A nanobody against an archaeal thioredoxin

A tryptophan lies just ahead of the active-site cysteines of thioredoxin, offering a broad aromatic surface to a partner. In this study the target was an archaeal thioredoxin and the binder a nanobody. All structures and outcomes were computed, and none was tested by experiment.

Target sequence: MVEDEELEMIRARKLNALMEGKNKGDVRMAGTVEIITDATFESFIKKDKLVVIDCWAPWCGPCRALAPKIEELSNEMADKISFGKLNTDENEGVPMRFNISAIPTLLIFKNGNFVDRIVGSGTKEFMKSKFEKHL

Starting nanobody: QVQLQESGGGLEQPGGSLRLSCATSGVTSSIHLMGWYRQAPGKQRELVATFFRSGRTNYADFVEGRFTISRDNAKNTVYLQMNGLRPEDTAVYYCHAVTEDRPRGLFPFYWGQGTQVTVSS

This is the structural model for those sequences.
């Protein structure tokens, strides 16, 4: 589809700009929402002024339904927010440290400090407004 | 309110066996999975074994076939049979459960208070 090719080109240019200047980015490449682990968590939350961590699991249908909304937000807010995802089946440290009581859960960090969470799924607009309160 | 209570911990010699039990109460929805985690002094909590509602099981690599997770569906009780115990298995063992809250689109997590397993050196 010709429109898809143009979109892919636009996404590639945005990703290149993101990698070079931390400007806007496209989520369509693997790694736009970064996969993080207990081991990489500390460095990731210090990466940007505002960081959002999507805590999920492969068997969690609501988690999978949330993922495309997070990908869209990561594109729209790439110049302001770094997004990661953490598989709670493979990483138990972060969920325990932050007392995650259910998935999906988004953890929000400002300047490396935990400042907020969103438990459960929500509209893209609701999540965006929660993130923007901390910008 | 879901509550998990572990039992069966204690002191054993290397090569010995213990059977941990985790009883659930207050469950009003289906349990998606139950499992065991452990935390040794100064270390992070780590997965030991998981029993999914489907009957599928998963084990951490360090188990090396020595432990077996099982579930009594009639009692909503999960067990961890621990054979070939080693000093490095010394830890607090925590029962874990995940339920499904379909109306809210959530999978709530529950933890027990833990049971101590000590394997002498």
């Amino acid at each position: 589809m010709v429109e898809d090719e143009e979109l892919e080109m636009i996404r590639a240019r945005k990703l290149n700009a993101l990698m070079e200047g931390k400007n806007k980015g496209d989520v369509r490449m693997a790694g736009t929402v970064e996969i993080i682990t207990d081991a990489t968590f500390e460095s990731f939350i210090k990466k940007d002024k505002l960081v959002v961590i999507d805590c999920w699991a492969p068997w969690c249908g609501p988690c999978r339904a949330l993922a495309p909304k997070i990908e869209e937000l990561s594109n729209e807010m790439a110049d302001k927010i770094s997004f990661g995802k953490l598989n709670t089946d493979e990483n138990e440290g972060v969920p325990m440290r932050f007392n995650i009581s259910a998935i999906p859960t988004l953890l929000i960090f400002k300047n490396g400090n935990f400042v907020d969470r969103i438990v459960g799924s929500g509209t893209k607009e609701f999540m965006k407004s929660k993130f923007e309160k901390h910008l | 309110q879901v509550q998990l209570q572990e039992s069966g911990g204690g002191l054993e010699q290397p090569g010995g066996s213990l059977r941990l039990s985790c009883a659930t109460s207050g469950v009003t929805s289906s349990i998606h999975l139950m499992g065991w985690y452990r935390q040794a002094p100064g270390k992070q909590r780590e997965l030991v074994a998981t029993f999914f509602r489907s009957g599928r099981t998963n084990y951490a690599d360090f188990v090396e076939g020595r432990f077996t997770i099982s579930r009594d569906n009639a009692k909503n009780t999960v067990y961890l049979q621990m054979n070939g115990l080693r000093p490095e298995d010394t830890a607090v063992y925590y029962c874990h459960a995940v339920t499904e809250d379909r109306p809210r689109g959530l999978f709530p997590f529950y933890w027990g208070q833990g049971t101590q397993v000590t394997v002498s050196s």

Residues are numbered sequentially along each chain, not by an antibody scheme. At the start, the binder's H32 and L33 in CDR1 and V98 in CDR3 lay against that tryptophan, W59. CDR3 residues L106, F107 and F109 covered the adjoining surface, while framework residues Y37 and R45 met the target's E92 and M96, respectively.

The first variant combined H32I and F109T. H32 had rested on target W59, while F109 had lain against S101 and I103, with a backbone hydrogen bond to S101. In the model, the pair appeared to leave the nanobody worse at binding, and it was dropped. No reliable pose emerged, and the loss of either ring could have been responsible.

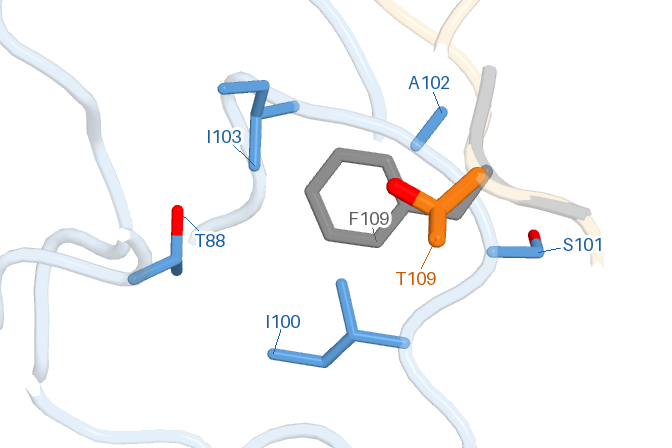
F109T overlaid on the earlier pose near target S101 and I103, with the old side chain gray, the new one orange and target residues blue. Here and below, any dashes link polar atoms that lie close in one sampled model; the text goes by what most predictions agree on, which may be fewer bonds.

G105S and L106F came next, both in CDR3. G105 had grazed the target's P62, I103 and P104, and L106 had pressed against A102, V119 and G120. Binding was expected to be weaker than that of the starting design, which was retained. The variant could not be placed with confidence. Both mutations added bulk, so crowding was one possible cause.

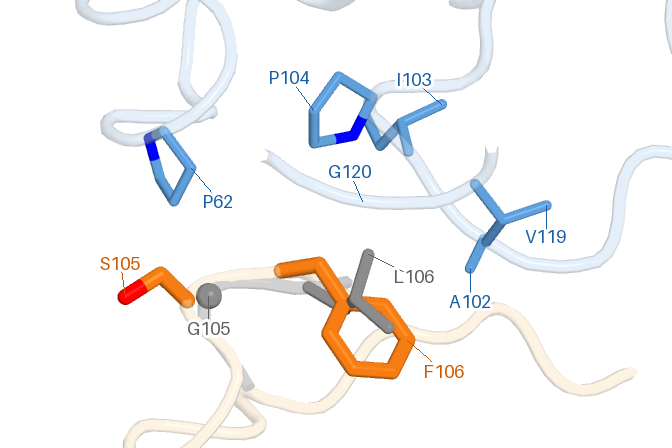
G105S and L106F beside target P62, A102, I103, P104, V119 and G120.

F107V changed a CDR3 residue that had contacted target W59, C60 and P62 and shared a backbone hydrogen bond with I103. The mutation was expected to lower affinity and was not kept. The binding geometry became uncertain. A short, branched valine probably could not span the nonpolar surface that the phenyl ring had covered.

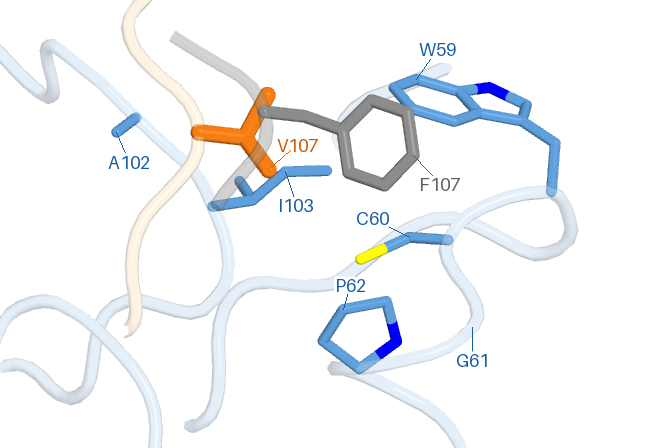
F107V overlaid on the earlier pose, with target W59, C60, P62 and I103.

P108I altered the next CDR3 position, where proline had only brushed target S101 and A102. Its predicted effect on binding was an improvement, making this the best design so far. Isoleucine touched the same residues just as lightly, so contacts did not explain the gain. Removing the proline ring may have let the backbone settle between the hydrogen bonds made by F107 and F109.

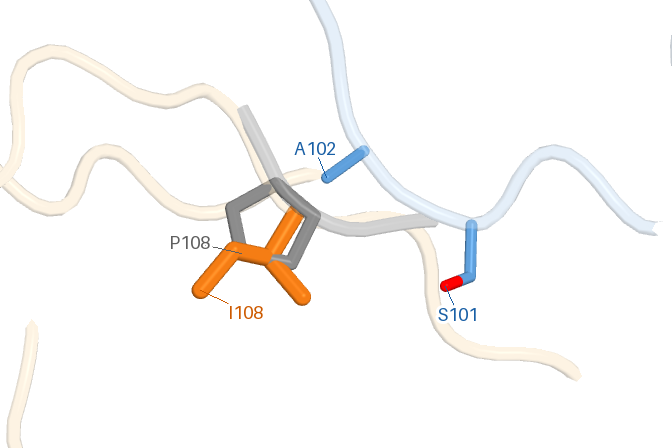
P108I next to target S101 and A102.

With I108 in place, L106A shortened a side chain that now lay against target V119 and G120. Predicted affinity was about the same, and leucine was retained. The pose shifted, with alanine skimming P62, I103, P104, V119 and G120. Binder R104 gained contact with V119 and a backbone hydrogen bond to S121, and binder R56 reached target L7. However, H32 and L33 left target W59, and Y37 lost its packing against E92. These gains and losses plausibly cancelled.

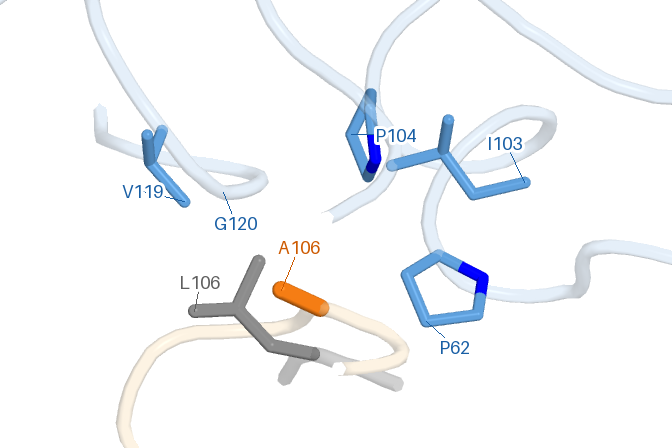
L106A near target P62, V119 and G120, with the old binder overlaid on the new pose.

Another variant paired F52L in CDR2 with F107K. F52 had made only glancing contact with target W59, whereas F107 had covered W59, C60 and P62. The modelled nanobody appeared to bind less well, and neither mutation was kept. There was no dependable pose to inspect. A charge on that nonpolar patch was a likely liability, although F52L could have contributed.

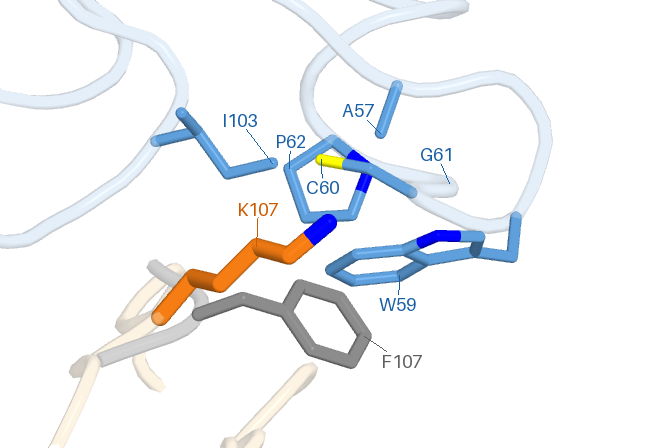
F107K overlaid on the earlier pose among target W59, C60, P62 and I103.

L106Y and F107W enlarged both the leucine beside target V119 and G120 and the phenylalanine on W59, C60 and P62. Binding was expected to be far weaker than for the best design so far, and the variant was discarded. It found no convincing placement. Two larger neighbours may have been more than this surface could accommodate.

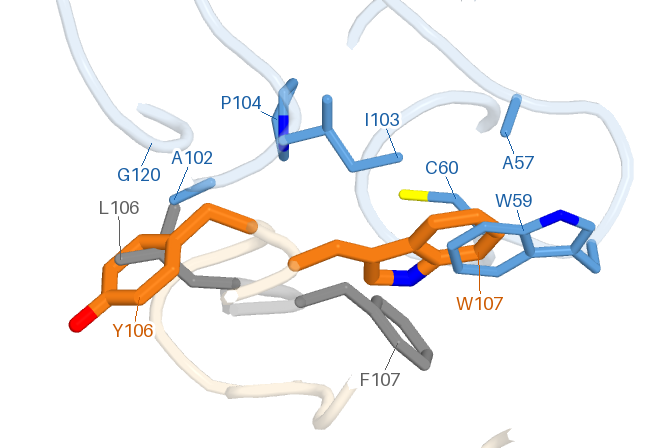
L106Y and F107W overlaid on the earlier pose, with target W59, C60, I103 and G120.

I108E put an acidic side chain where isoleucine had lightly touched target S101 and A102. It was expected to reduce affinity, so I108 stayed. Glutamate kept those faint contacts. Elsewhere, binder F52, R56 and F109 gained contacts with target E6, E3 and W59, respectively, while L33 lost W59. The cost may have come from holding a charge near the interface without a partner.

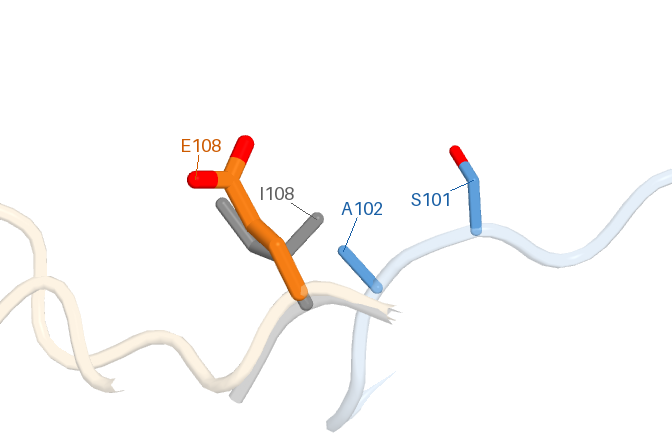
I108E beside target S101 and A102, with the old binder overlaid on the new pose.

H32F exchanged the CDR1 histidine that had rested on target W59 for a nonpolar ring. The computed effect on binding was an improvement, and the mutation was carried forward with I108. The pose moved, bringing F32 against E5, E6 and M9 near the target's N terminus. Binder L33 met M9, F52 met E6, and Y37 formed a hydrogen bond to target R13. In exchange, L33 and V98 left W59, and Y37 no longer lay against E92. Phenylalanine may have suited the methionine and the carbon stems of the glutamates, though the rearrangement obscured the cause.

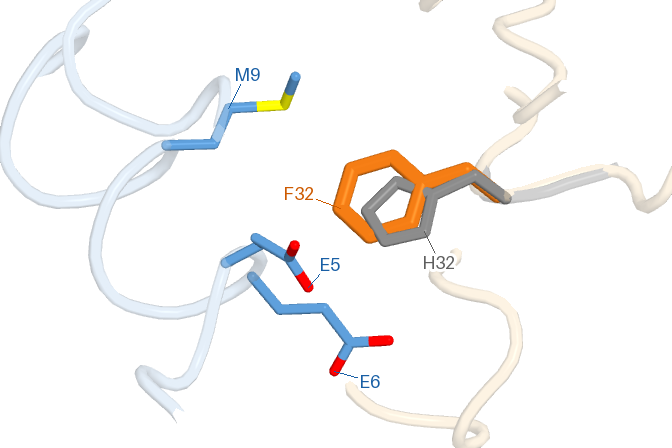
H32F with target E5, E6 and M9, the old binder overlaid on the new pose.

L106H and F107H then replaced the CDR3 residues that had covered target V119 and G120 and the W59, C60 and P62 patch. Predicted affinity was severely compromised, and the pair was dropped. No trustworthy pose was obtained. Two polar rings were probably poor substitutes on these largely nonpolar surfaces.

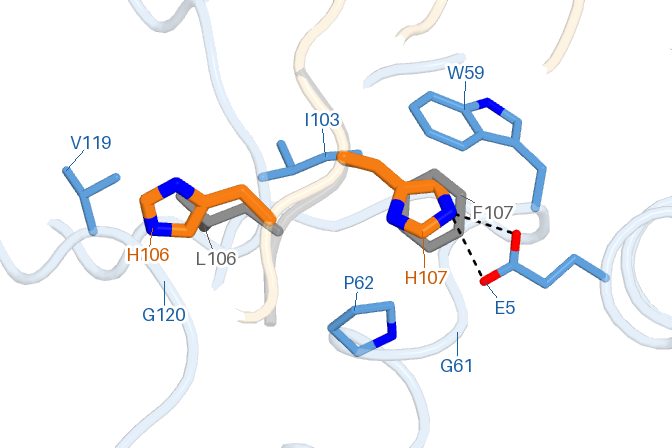
L106H and F107H near target W59, P62, I103, V119 and G120.

F32Q and F52A removed two rings facing the target's N-terminal segment, where F32 had touched E5, E6 and M9, and F52 had touched E6, M9 and I10. In the model, this appeared to weaken binding, so both rings stayed. Neither new side chain held a lasting contact, and hydrogen bonds from binder Y37 to target R13 and from binder S54 to target E6 disappeared. Reduced packing probably loosened this side of the interface.

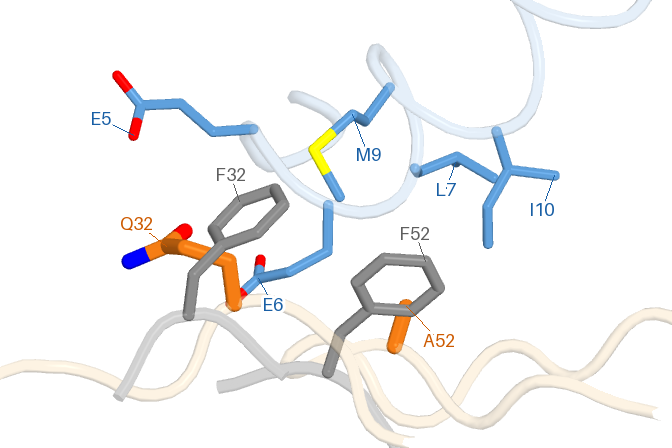
F32Q and F52A facing target E5, E6, L7, M9 and I10.

F32M changed only the ring that had lain on target E5, E6 and M9. Binding was expected to fall below that of the best design so far, and F32 was retained. Methionine merely brushed E6. Nonpolar character alone thus seemed insufficient, and a flat, rigid ring probably fitted better than a flexible chain.

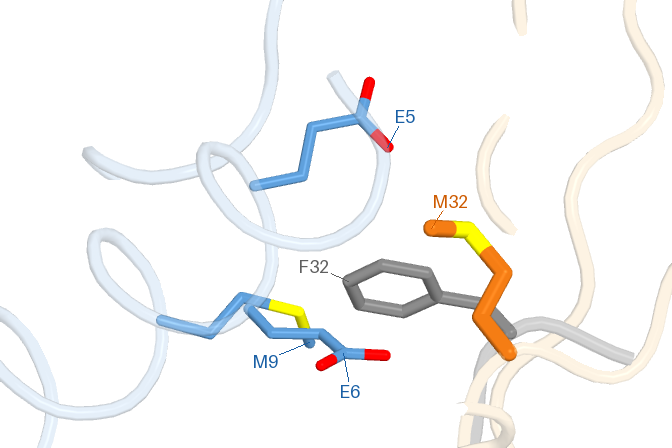
F32M beside target E5, E6 and M9.

L106A was tried again, now alongside F32, with the leucine still resting on target V119 and G120. It was expected to raise affinity and was adopted. Alanine again made only light contacts, and binder R104 again gained packing against V119 and a backbone hydrogen bond to S121. This time binder G105 also bonded to the S121 backbone, and the earlier losses elsewhere did not recur. The small side chain apparently let the loop approach the target, with a net benefit that depended on the rest of the interface.

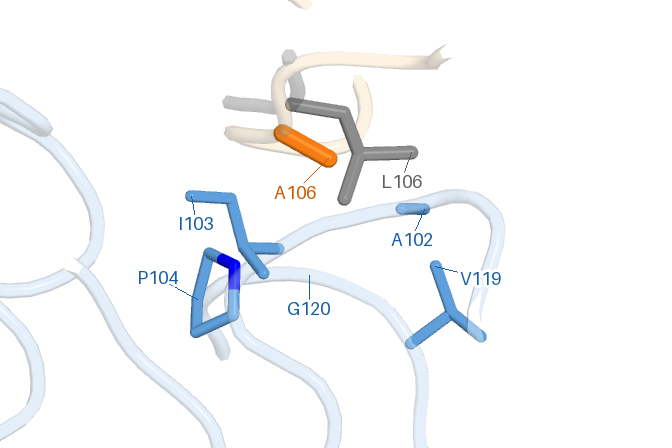
L106A with target A102, I103, P104, V119 and G120.

R56S in CDR2 was combined with F107H. R56 had formed a salt bridge with target E6 and leaned on L7 and I10, while F107 had touched E5, W59, C60 and P62. The predicted effect on binding was a reduction, and the variant was set aside. Histidine kept the contacts with W59, C60 and P62 and the backbone bond to I103, but serine held no stable contact. Binder L33, Y37 and F52 lost their links to target M9, R13 and I10, although V98 regained W59. Either the missing arginine or the more polar ring could have accounted for the decline.

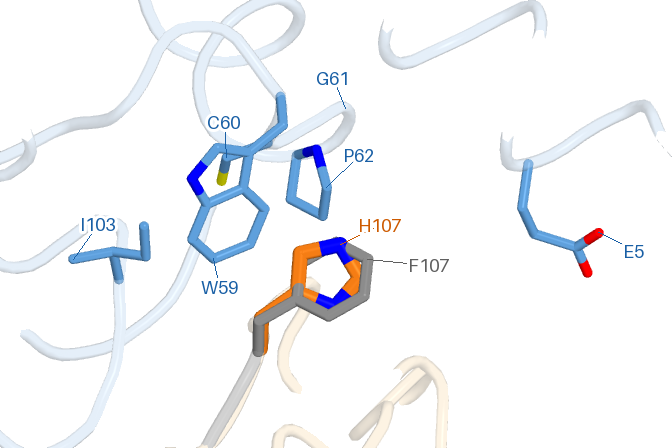
F107H among target E5, W59, C60, P62 and I103.

M34V in CDR1 and V98A in CDR3 shrank two residues that had no persistent target contact in the best design so far. Predicted affinity improved, and both were kept. The pose shifted, placing binder A98 and L33 against target W59, Y37 against E92 and R45 against M96. Contacts of F32 with E6, L33 with M9 and Y37 with R13 were lost. Smaller side chains may have made room for the tryptophan, but neither mutation was tested alone.

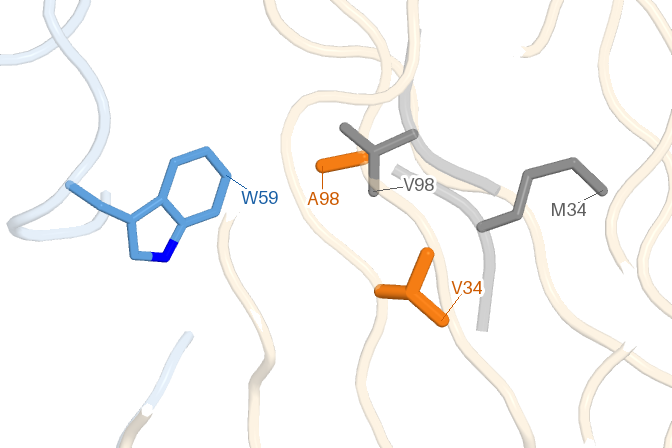
M34V and V98A with target W59.

This variant was the best overall, carrying H32F, M34V, V98A, L106A and P108I. It was predicted to bind far better than the starting nanobody, and its interface was modelled with confidence.

Final nanobody: QVQLQESGGGLEQPGGSLRLSCATSGVTSSIFLVGWYRQAPGKQRELVATFFRSGRTNYADFVEGRFTISRDNAKNTVYLQMNGLRPEDTAVYYCHAATEDRPRGAFIFYWGQGTQVTVSS

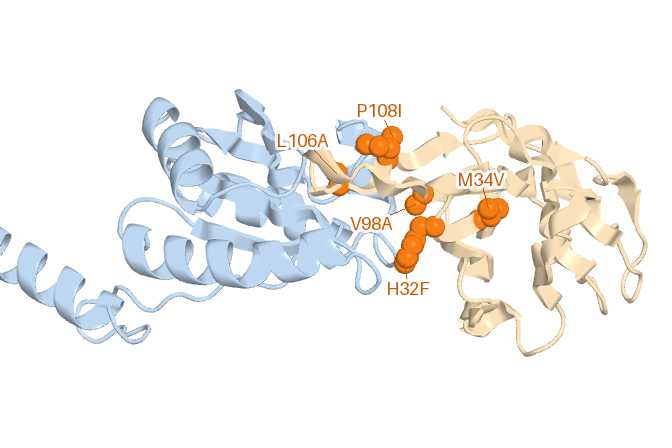
The whole final complex, with the target pale blue, the binder pale orange and side chains that differ from the start as orange spheres.

The predictions favored a binder that surrounded target W59 with nonpolar side chains, here F32, L33, F52, A98, F107 and F109. Phenylalanine was the preferred residue tried at binder position 32, although its partners varied with the pose. It was also preferred at 107, where it covered target C60 and P62 as well, and every variant that replaced it fared worse, though only valine was tested alone. Backbone hydrogen bonds secured CDR3, joining F107 to target I103, F109 to S101, and R104 and G105 to S121. From the framework, Y37 lay against target E92, while R45 formed a salt bridge with E92 and touched M96.

Around these anchors, the predictions favored isoleucine over proline or glutamate at binder position 108, alanine at 106 once F32 was present, and the smaller pair V34 and A98. They argued against enlarging 106 and 107 together, making both polar, or introducing charge at 107 or 108.